Client: The target is a U1-type domain-containing protein from Obtectomera, possibly a single domain of it.

Target sequence: MSVPALRQPKKVHIEEKRTPISYAEPQNYLIVTLNDGQKLVVSSDAYHGMLTAGELFRCVFCETEMVRDLICKERHKSSENHRKILESYPHVEEFKENLIRKLSGGHYCTVCNVIVTSHFIHKHISSDVHQRELQMALGRATSYKPFN

Starting minibinder: MSRRRLREFERRFRRLVERLRRLNLPRQYLNLLEMFEDEDFTAEELEAYIEQVKWIAKFFAPATRNPEKIREFRSIIRELEELLEELRRERRRS

Predicted structure:
């Protein structure tokens, strides 16, 4: 019970994501281990900077678009060019569990799967929106146990 | 810049944000936009927020294929650019 059901007056439609099915499909999630051993579980798309943008998938890091086809998306995520570009924007150690990559024109929040301008990064990290997503990523890591 | 004038800019900004929210953005960006609704802004913050929302609108506009939505994205972007320029002019005079 680490995350209360929406403490804000507005209910975020977590119920649309109320498919705990996301936890039942591990190939769509990645475990991220920090230098101190702390673990978070984030979606593979968030880790790779993939967004669904209407009729297209778009990669934030490569600045490329592709048809909205899962095979194309997964091919892009595993491509060598994508991996090299992703590695050139490592998560900044000082942001720790917040999982922030520094881009040339802003910051990418892996927890929330959004780009935030540099003016906003600290306000974003302290926001209820970010903190809820962070708690969900941490909660997945503690409640997502290996299937033994 | 007077407090009243700043609130006029805020009102225009929030109307544009609401129009953008109706264009079926990904949930994580809808959540981000809600963050902007709950705070009073300084003029400096409002300028940065307008830039953030303009970036979002420009980022998602090319991905839509609905002509009505394309027109709305373009209109919102134009109005955000106008609002940003007006705000910058007011800030330079203050």
């Amino acid at each position: 019970m680490s995350v209360p059901a929406l403490r804000q007056p507005k209910k975020v439609h977590i119920e649309e994501k109320r498919t705990p099915i996301s936890y039942a499909e591990p190939q769509n999630y990645l475990i991220v281990t920090l230098n101190d051993g702390q673990k978070l579980v984030v979606s593979s798309d968030a880790y790779h900077g993939m967004l669904t943008a209407g009729e297209l998938f778009r990669c934030v890091f490569c600045e490329t678009e592709m048809v909205r086809d899962l095979i194309c998306k997964e091919r892009h995520k595993s491509s060598e060019n994508h991996r090299k570009i992703l590695e050139s924007y490592p998560h900044v150690e000082e942001f720790k569990e917040n999982l922030i990559r520094k881009l040339s024109g802003g910051h990418y929040c892996t927890v929330c799967n959004v780009i935030v301008t540099s003016h906003f990064i600290h306000k974003h990290i302290s926001s209820d929106v970010h903190q809820r997503e962070l708690q969900m990523a941490l909660g997945r890591a503690t409640s997502y146990k290996p299937f033994n | 810049m007077s407090r009243r004038r700043l609130r006029e800019f805020e009102r225009r900004f929030r109307r544009l944000v609401e129009r953008l929210r109706r264009l079926n953005l990904p949930r994580q960006y809808l959540n981000l936009l809600e963050m902007f609704e709950d705070e009073d802004f300084t003029a400096e913050e409002l300028e940065a927020y307008i830039e953030q929302v303009k970036w979002i609108a420009k980022f998602f506009a090319p991905a839509t294929r609905n002509p009505e939505k394309i027109r709305e994205f373009r209109s919102i972007i134009r109005e955000l650019e106008e609002l940003l320029e007006e705000l910058r002019r007011e800030r330079r005079r203050s």

Consultant: Every structure and outcome here is predicted, and none is measured.

Client: What would you expect Y29L+M35N to do to the strength of binding, if anything?

Consultant: I would expect it to weaken greatly. In the parent, the best design so far, Y29 rests against target L51 and V114 and hydrogen-bonds to the I115 backbone, while binder M35 touches target F120. The variant cannot be placed reliably. Losing that bond and a hydrophobic contact may explain this, but the edits cannot be separated.

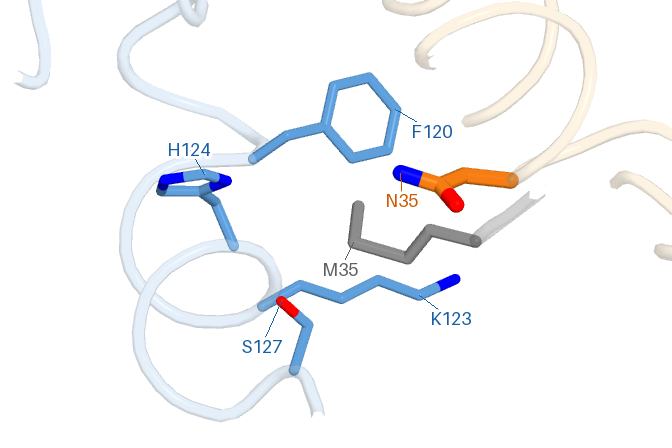
M35N beside target F120, K123, H124 and S127, with the old side chain gray, the new one orange and target residues blue. Here and below, any dashes link polar atoms that lie close in one sampled model; some don't hold up in repeat predictions, and the text doesn't count them.

Client: Would the Y49H variant outcompete the parent for the target?

Consultant: Plausibly not; they are predicted to be evenly matched. On binder helix 3, histidine keeps tyrosine's contact with target F120 but drops its hydrogen bond to K123, suggesting that bond is dispensable. The parent stays.

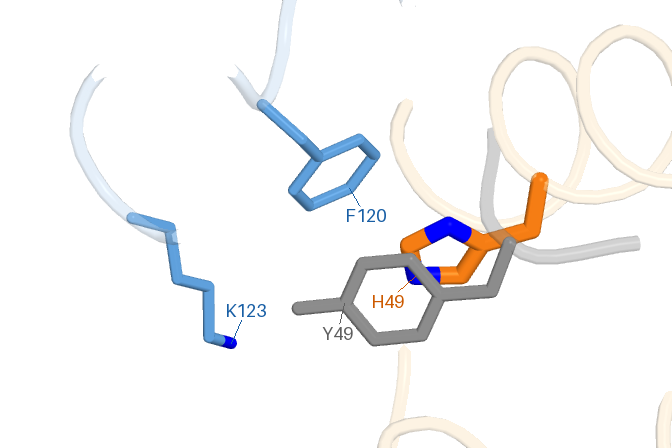
Y49H with target F120 and K123.

Client: Describe how Q52K+F59N binds compared with the parent.

Consultant: It is predicted to bind far more weakly, with no dependable placement. Binder Q52 hydrogen-bonds to the backbone of target I115 and T117, and binder F59 lies against target L51 and R58. Lysine cannot both donate and accept hydrogen bonds as glutamine does, and asparagine lacks phenylalanine's broad nonpolar face. Either could be responsible.

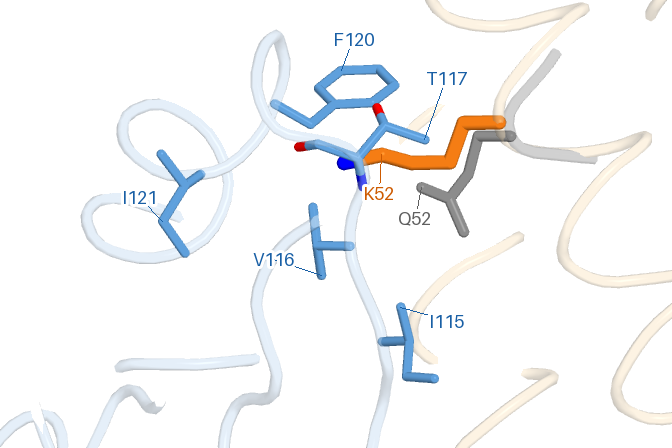
Q52K laid onto the parent's pose, with target I115, V116, T117 and F120.

Client: Rank E44H+Y49I against the parent: which binds more strongly?

Consultant: Neither; they look equivalent as modelled, so the parent stays. Binder position 44 makes no lasting contact either way. The binder shifts, and I49 still meets target F120 without bonding to K123, so nonpolar contact seems sufficient there.

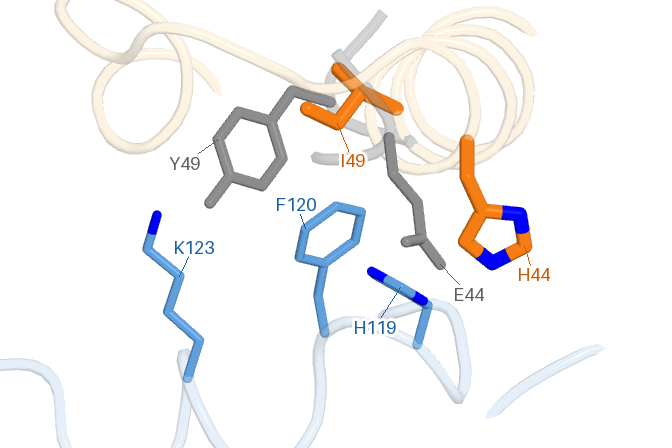
Y49I and E44H with target H119, F120 and K123.

Client: Weaker or stronger: the binder with M35H+F36V?

Consultant: Weaker, by prediction. Both original helix 2 residues lean on target F120. H35 meets target V129 instead, and the short V36 makes no stable contact. The binder moves, and its Q52 loses both backbone bonds. Uncovering F120 is a plausible cause.

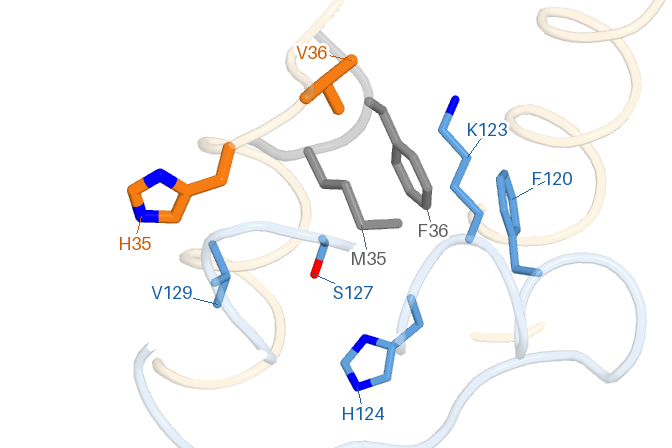
M35H and F36V with target F120, K123, H124 and V129.

Client: How does Y29R+E34T stack up against the parent on binding?

Consultant: Behind it, as computed. R29 loses tyrosine's hold on target L51, V114 and I115, while T34 only grazes target K123, where glutamate had no lasting contact. The binder shifts too. A flexible, charged arginine may suit that nonpolar patch poorly, though its effect is not isolated.

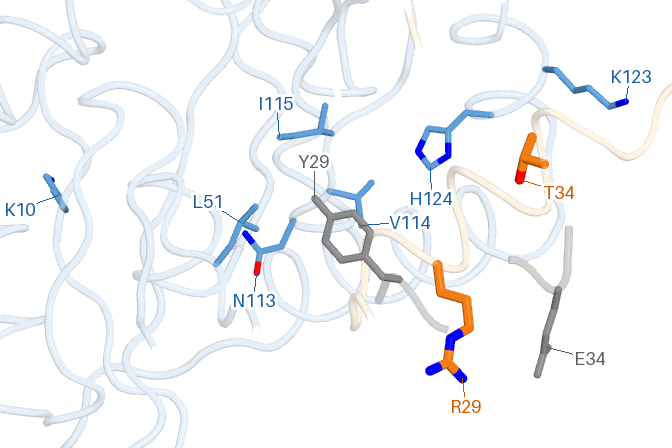
Y29R and E34T with target L51, V114, I115 and K123.

Client: What would you expect L32S+A48Q to do to binding?

Consultant: I would expect it to weaken. Binder L32 brushes target V114, I115 and H124, and binder A48 sits against target H119. The variant has no trustworthy placement. Serine may remove useful nonpolar bulk, or glutamine may crowd a space that fits alanine.

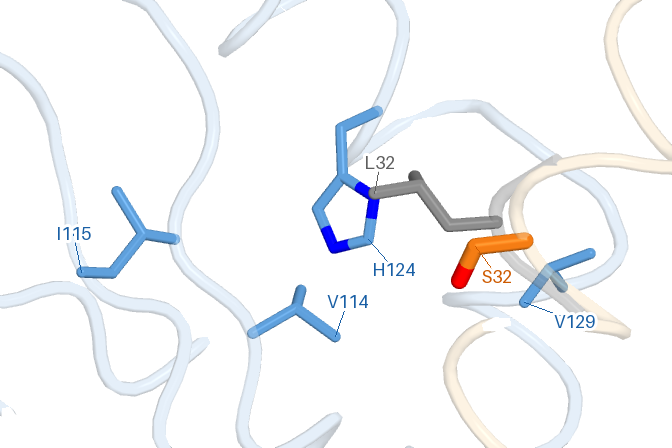
L32S laid onto the parent's pose, with target V114, I115, H124 and V129.

Client: Would P26Y outcompete the parent?

Consultant: No, it is predicted to lose. P26, in a binder loop, only skims target T52, and tyrosine finds no stable partner. The binder shifts, separating its Y29 from target V114, its F59 from target L51 and its Q52 from the target I115 backbone. Proline's rigidity may help position the neighboring helix.

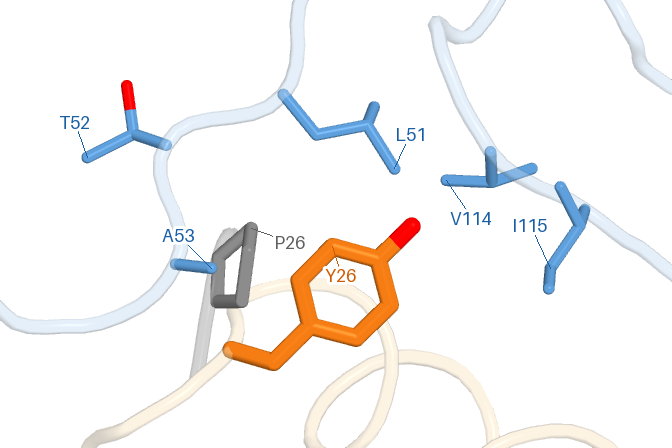
P26Y, with the old binder laid onto the new pose, near target L51, T52, A53 and V114.

Client: Describe how A63L binds compared with the parent.

Consultant: It is predicted to bind far more tightly. Alanine, near the end of helix 3, touches only target A53; leucine also reaches R58 and E65. It probably fills unused space against the nonpolar stretches of those charged side chains. Binder Q28 and Q52 also gain hydrogen bonds to target N113 and T117, respectively. This variant becomes the parent.

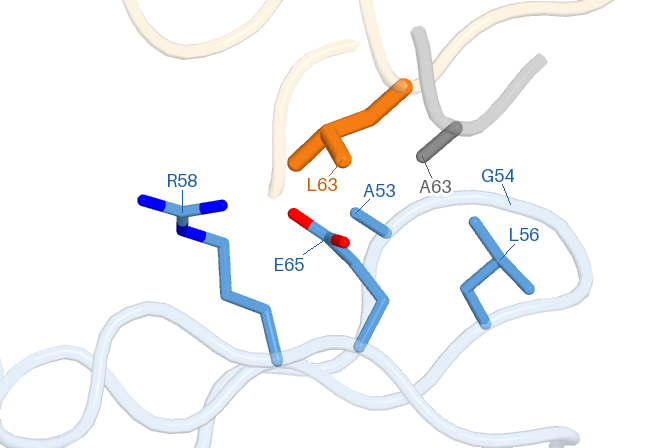
A63L with target A53, L56, R58 and E65.

Client: Rank M35Q+F36Y against the parent: which binds more strongly?

Consultant: Neither, by prediction, so the parent stays. Q35 trades methionine's contacts with target F120, K123 and S127 for hydrogen bonds to the D128 and V129 backbone. Binder Y36 keeps a ring against target F120, which may be why this pair is tolerated where M35H+F36V is not.

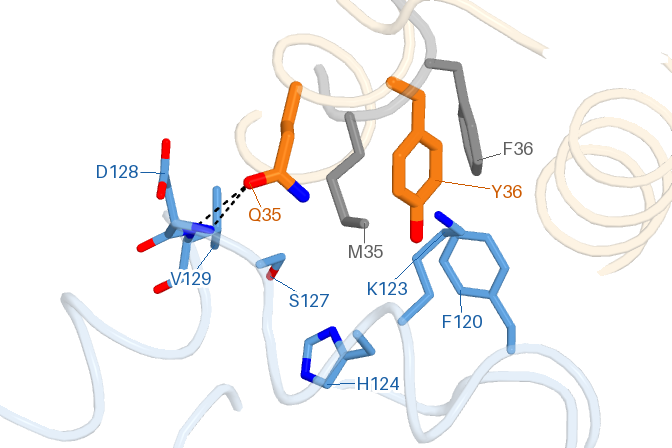
M35Q and F36Y with target F120, S127, D128 and V129.

Client: Weaker or stronger: the binder with F59L?

Consultant: Neither, as modelled. Leucine preserves the contacts with target L51 and R58 and adds I115. The position seems to need hydrophobic bulk without requiring a ring. The parent keeps F59.

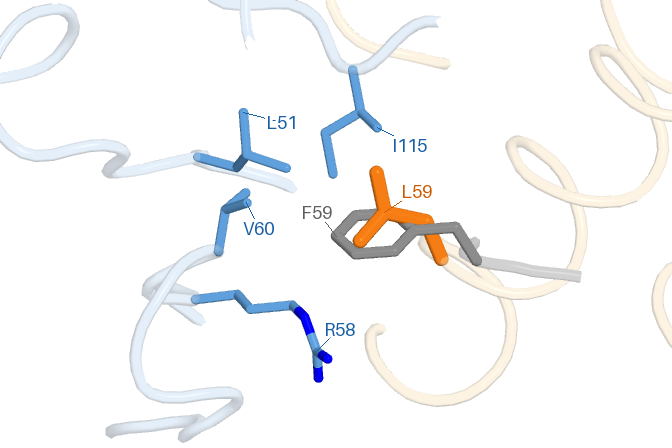
F59L with target L51, R58, V60 and I115.

Client: How does P26Q+M35L stack up against the parent?

Consultant: Roughly level in predicted binding, and it is not kept. Unlike proline, Q26 hydrogen-bonds to target N113 and the T52 backbone, but binder Q28 loses its own bonds to N113, perhaps cancelling the gain. Binder L35 touches target S127 and V129, giving up F120 and K123.

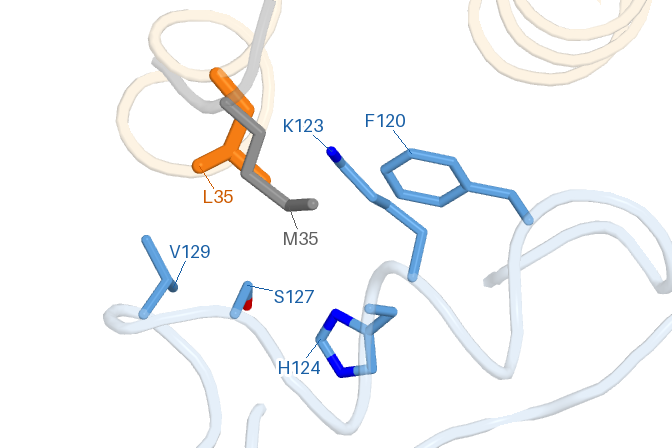
M35L with target F120, K123, S127 and V129.

Client: What would you expect A48S+Q52M to do to binding?

Consultant: I would expect essentially nothing, so the parent stays. S48 touches target H119 more lightly than alanine does. M52 gives up glutamine's hydrogen bonds but nestles against target V116, T117 and F120, suggesting that nonpolar packing can stand in for them.

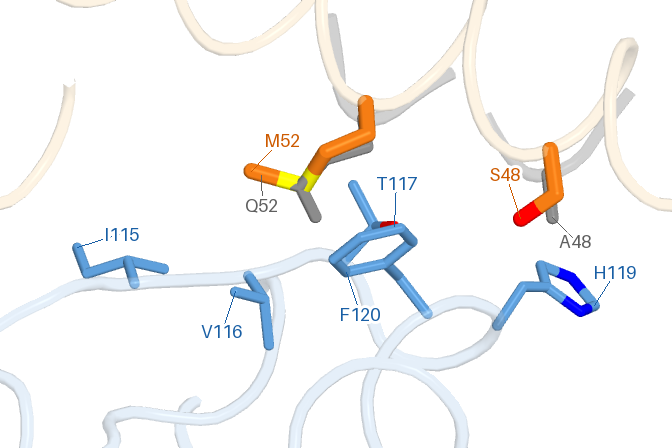
Q52M and A48S with target V116, T117, H119 and F120.

Client: Would L25I+Y29H outcompete the parent?

Consultant: Yes, it is predicted to, and it becomes the parent. Like tyrosine, H29 lies against target L51 and V114 and bonds to the I115 backbone. Binder loop position 25 has no lasting contact before or after. Elsewhere, binder W55 gains target L103 and G106, while binder M35 loses target K123 and S127. The contacts do not clearly explain the gain or single out either edit.

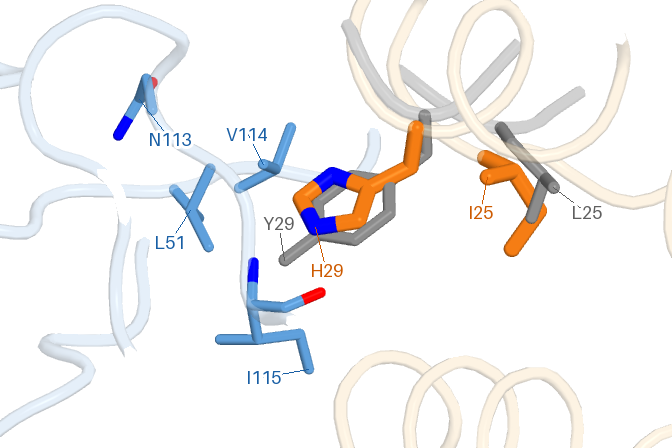
Y29H and L25I with target L51, N113, V114 and I115.

Client: Describe how R5L+W55L binds compared with the parent.

Consultant: It is predicted to bind more weakly. Position 5, on helix 1, engages the target in neither form. Binder W55 spans target L103, G106, I115, V116 and T117, whereas leucine no longer reaches L103 or G106. That shorter reach is the likelier cause, though this pair alone cannot establish it.

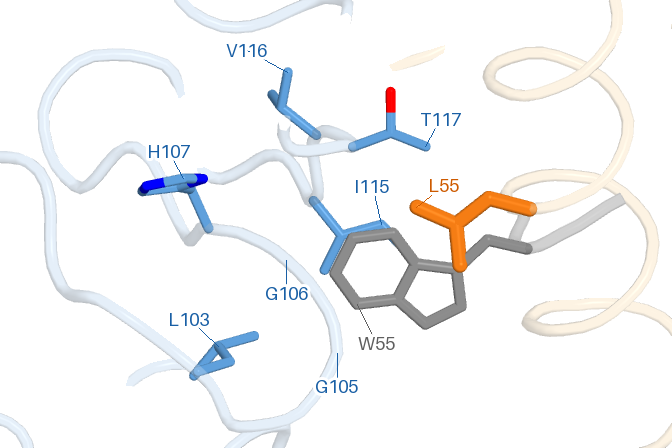
W55L with target L103, G106, I115, V116 and T117.

Client: Rank A43P against the parent: which binds more strongly?

Consultant: Neither; the predictions look equivalent, and the parent stays. Neither residue makes a stable target contact. Position 43 lies at the start of helix 3, where proline is generally easier to accommodate than in mid-helix.

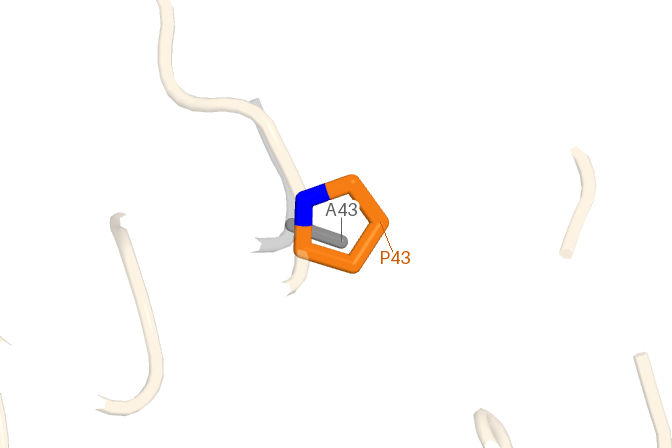
A43P, with no target residue close enough to be drawn.

Client: Weaker or stronger: the binder with E51N?

Consultant: Neither, as computed, so E51 remains. Both side chains merely brush target T117 from helix 3, suggesting that the negative charge contributes little.

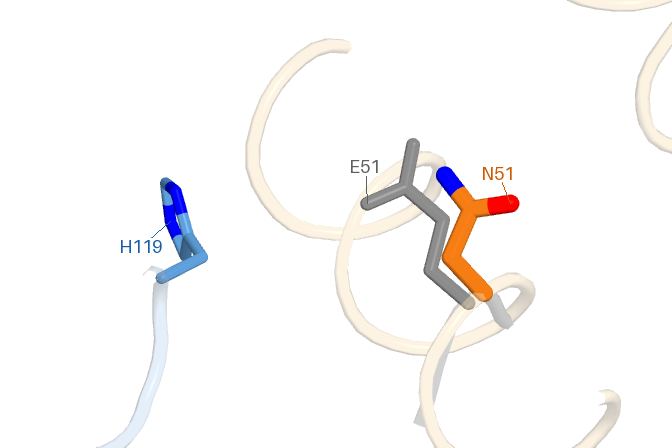
E51N with target H119.

Client: How does W55L alone stack up against the parent?

Consultant: Behind it in predicted binding. Leucine again holds target I115, V116 and T117 but misses L103 and G106. This edit is therefore costly without R5L, probably because tryptophan's broad ring bridges the target's strand and neighboring loop.

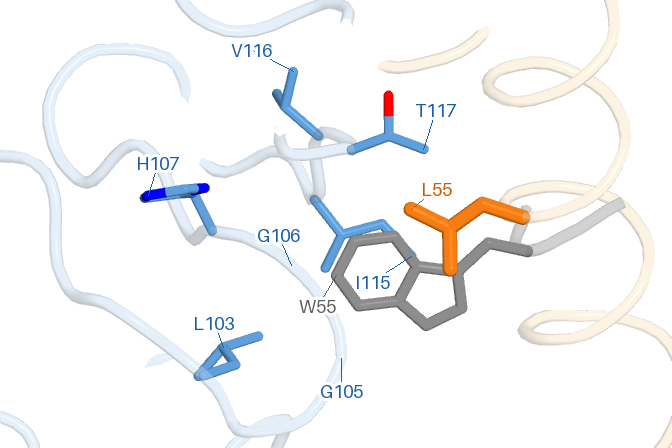
W55L with target L103, G106, I115, V116 and T117.

Client: Which design is best overall?

Consultant: The one carrying L25I+Y29H+A63L. It is predicted to bind far more strongly than the start, with a confidently modelled interface.

Final sequence: MSRRRLREFERRFRRLVERLRRLNIPRQHLNLLEMFEDEDFTAEELEAYIEQVKWIAKFFAPLTRNPEKIREFRSIIRELEELLEELRRERRRS

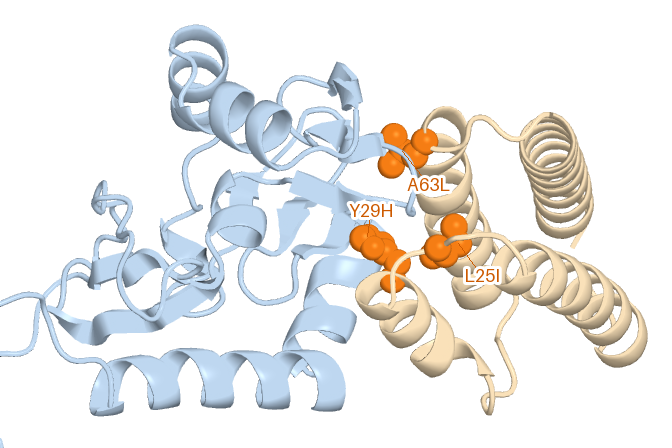
The whole final complex, with the target pale blue, the binder pale orange and side chains that differ from the start as orange spheres.

Client: What does this target want from a binder?

Consultant: The predictions favor broad, largely nonpolar coverage from binder helices 2 and 3. The clearest evidence is for leucine at 63, reaching target A53, R58 and E65, and tryptophan at 55, stretching from target I115 and T117 to L103 and G106. Binder position 59 accepts phenylalanine or leucine against target L51 and R58.

Less certainly, since these edits come in pairs, they favor a hydrogen-bonding ring at binder 29 beside the target I115 backbone, an aromatic residue at binder 36 against target F120, and glutamine or methionine at binder 52 along target V116 and T117. Binder positions 35 and 49 tolerate several side chains, and extra hydrogen bonds do not automatically help.

The predictions argue against shrinking binder 55 or 63 and against tyrosine at 26. From paired edits, they also cast doubt on leucine or arginine at 29, serine at 32, valine at 36, glutamine at 48, lysine at 52 and asparagine at 59.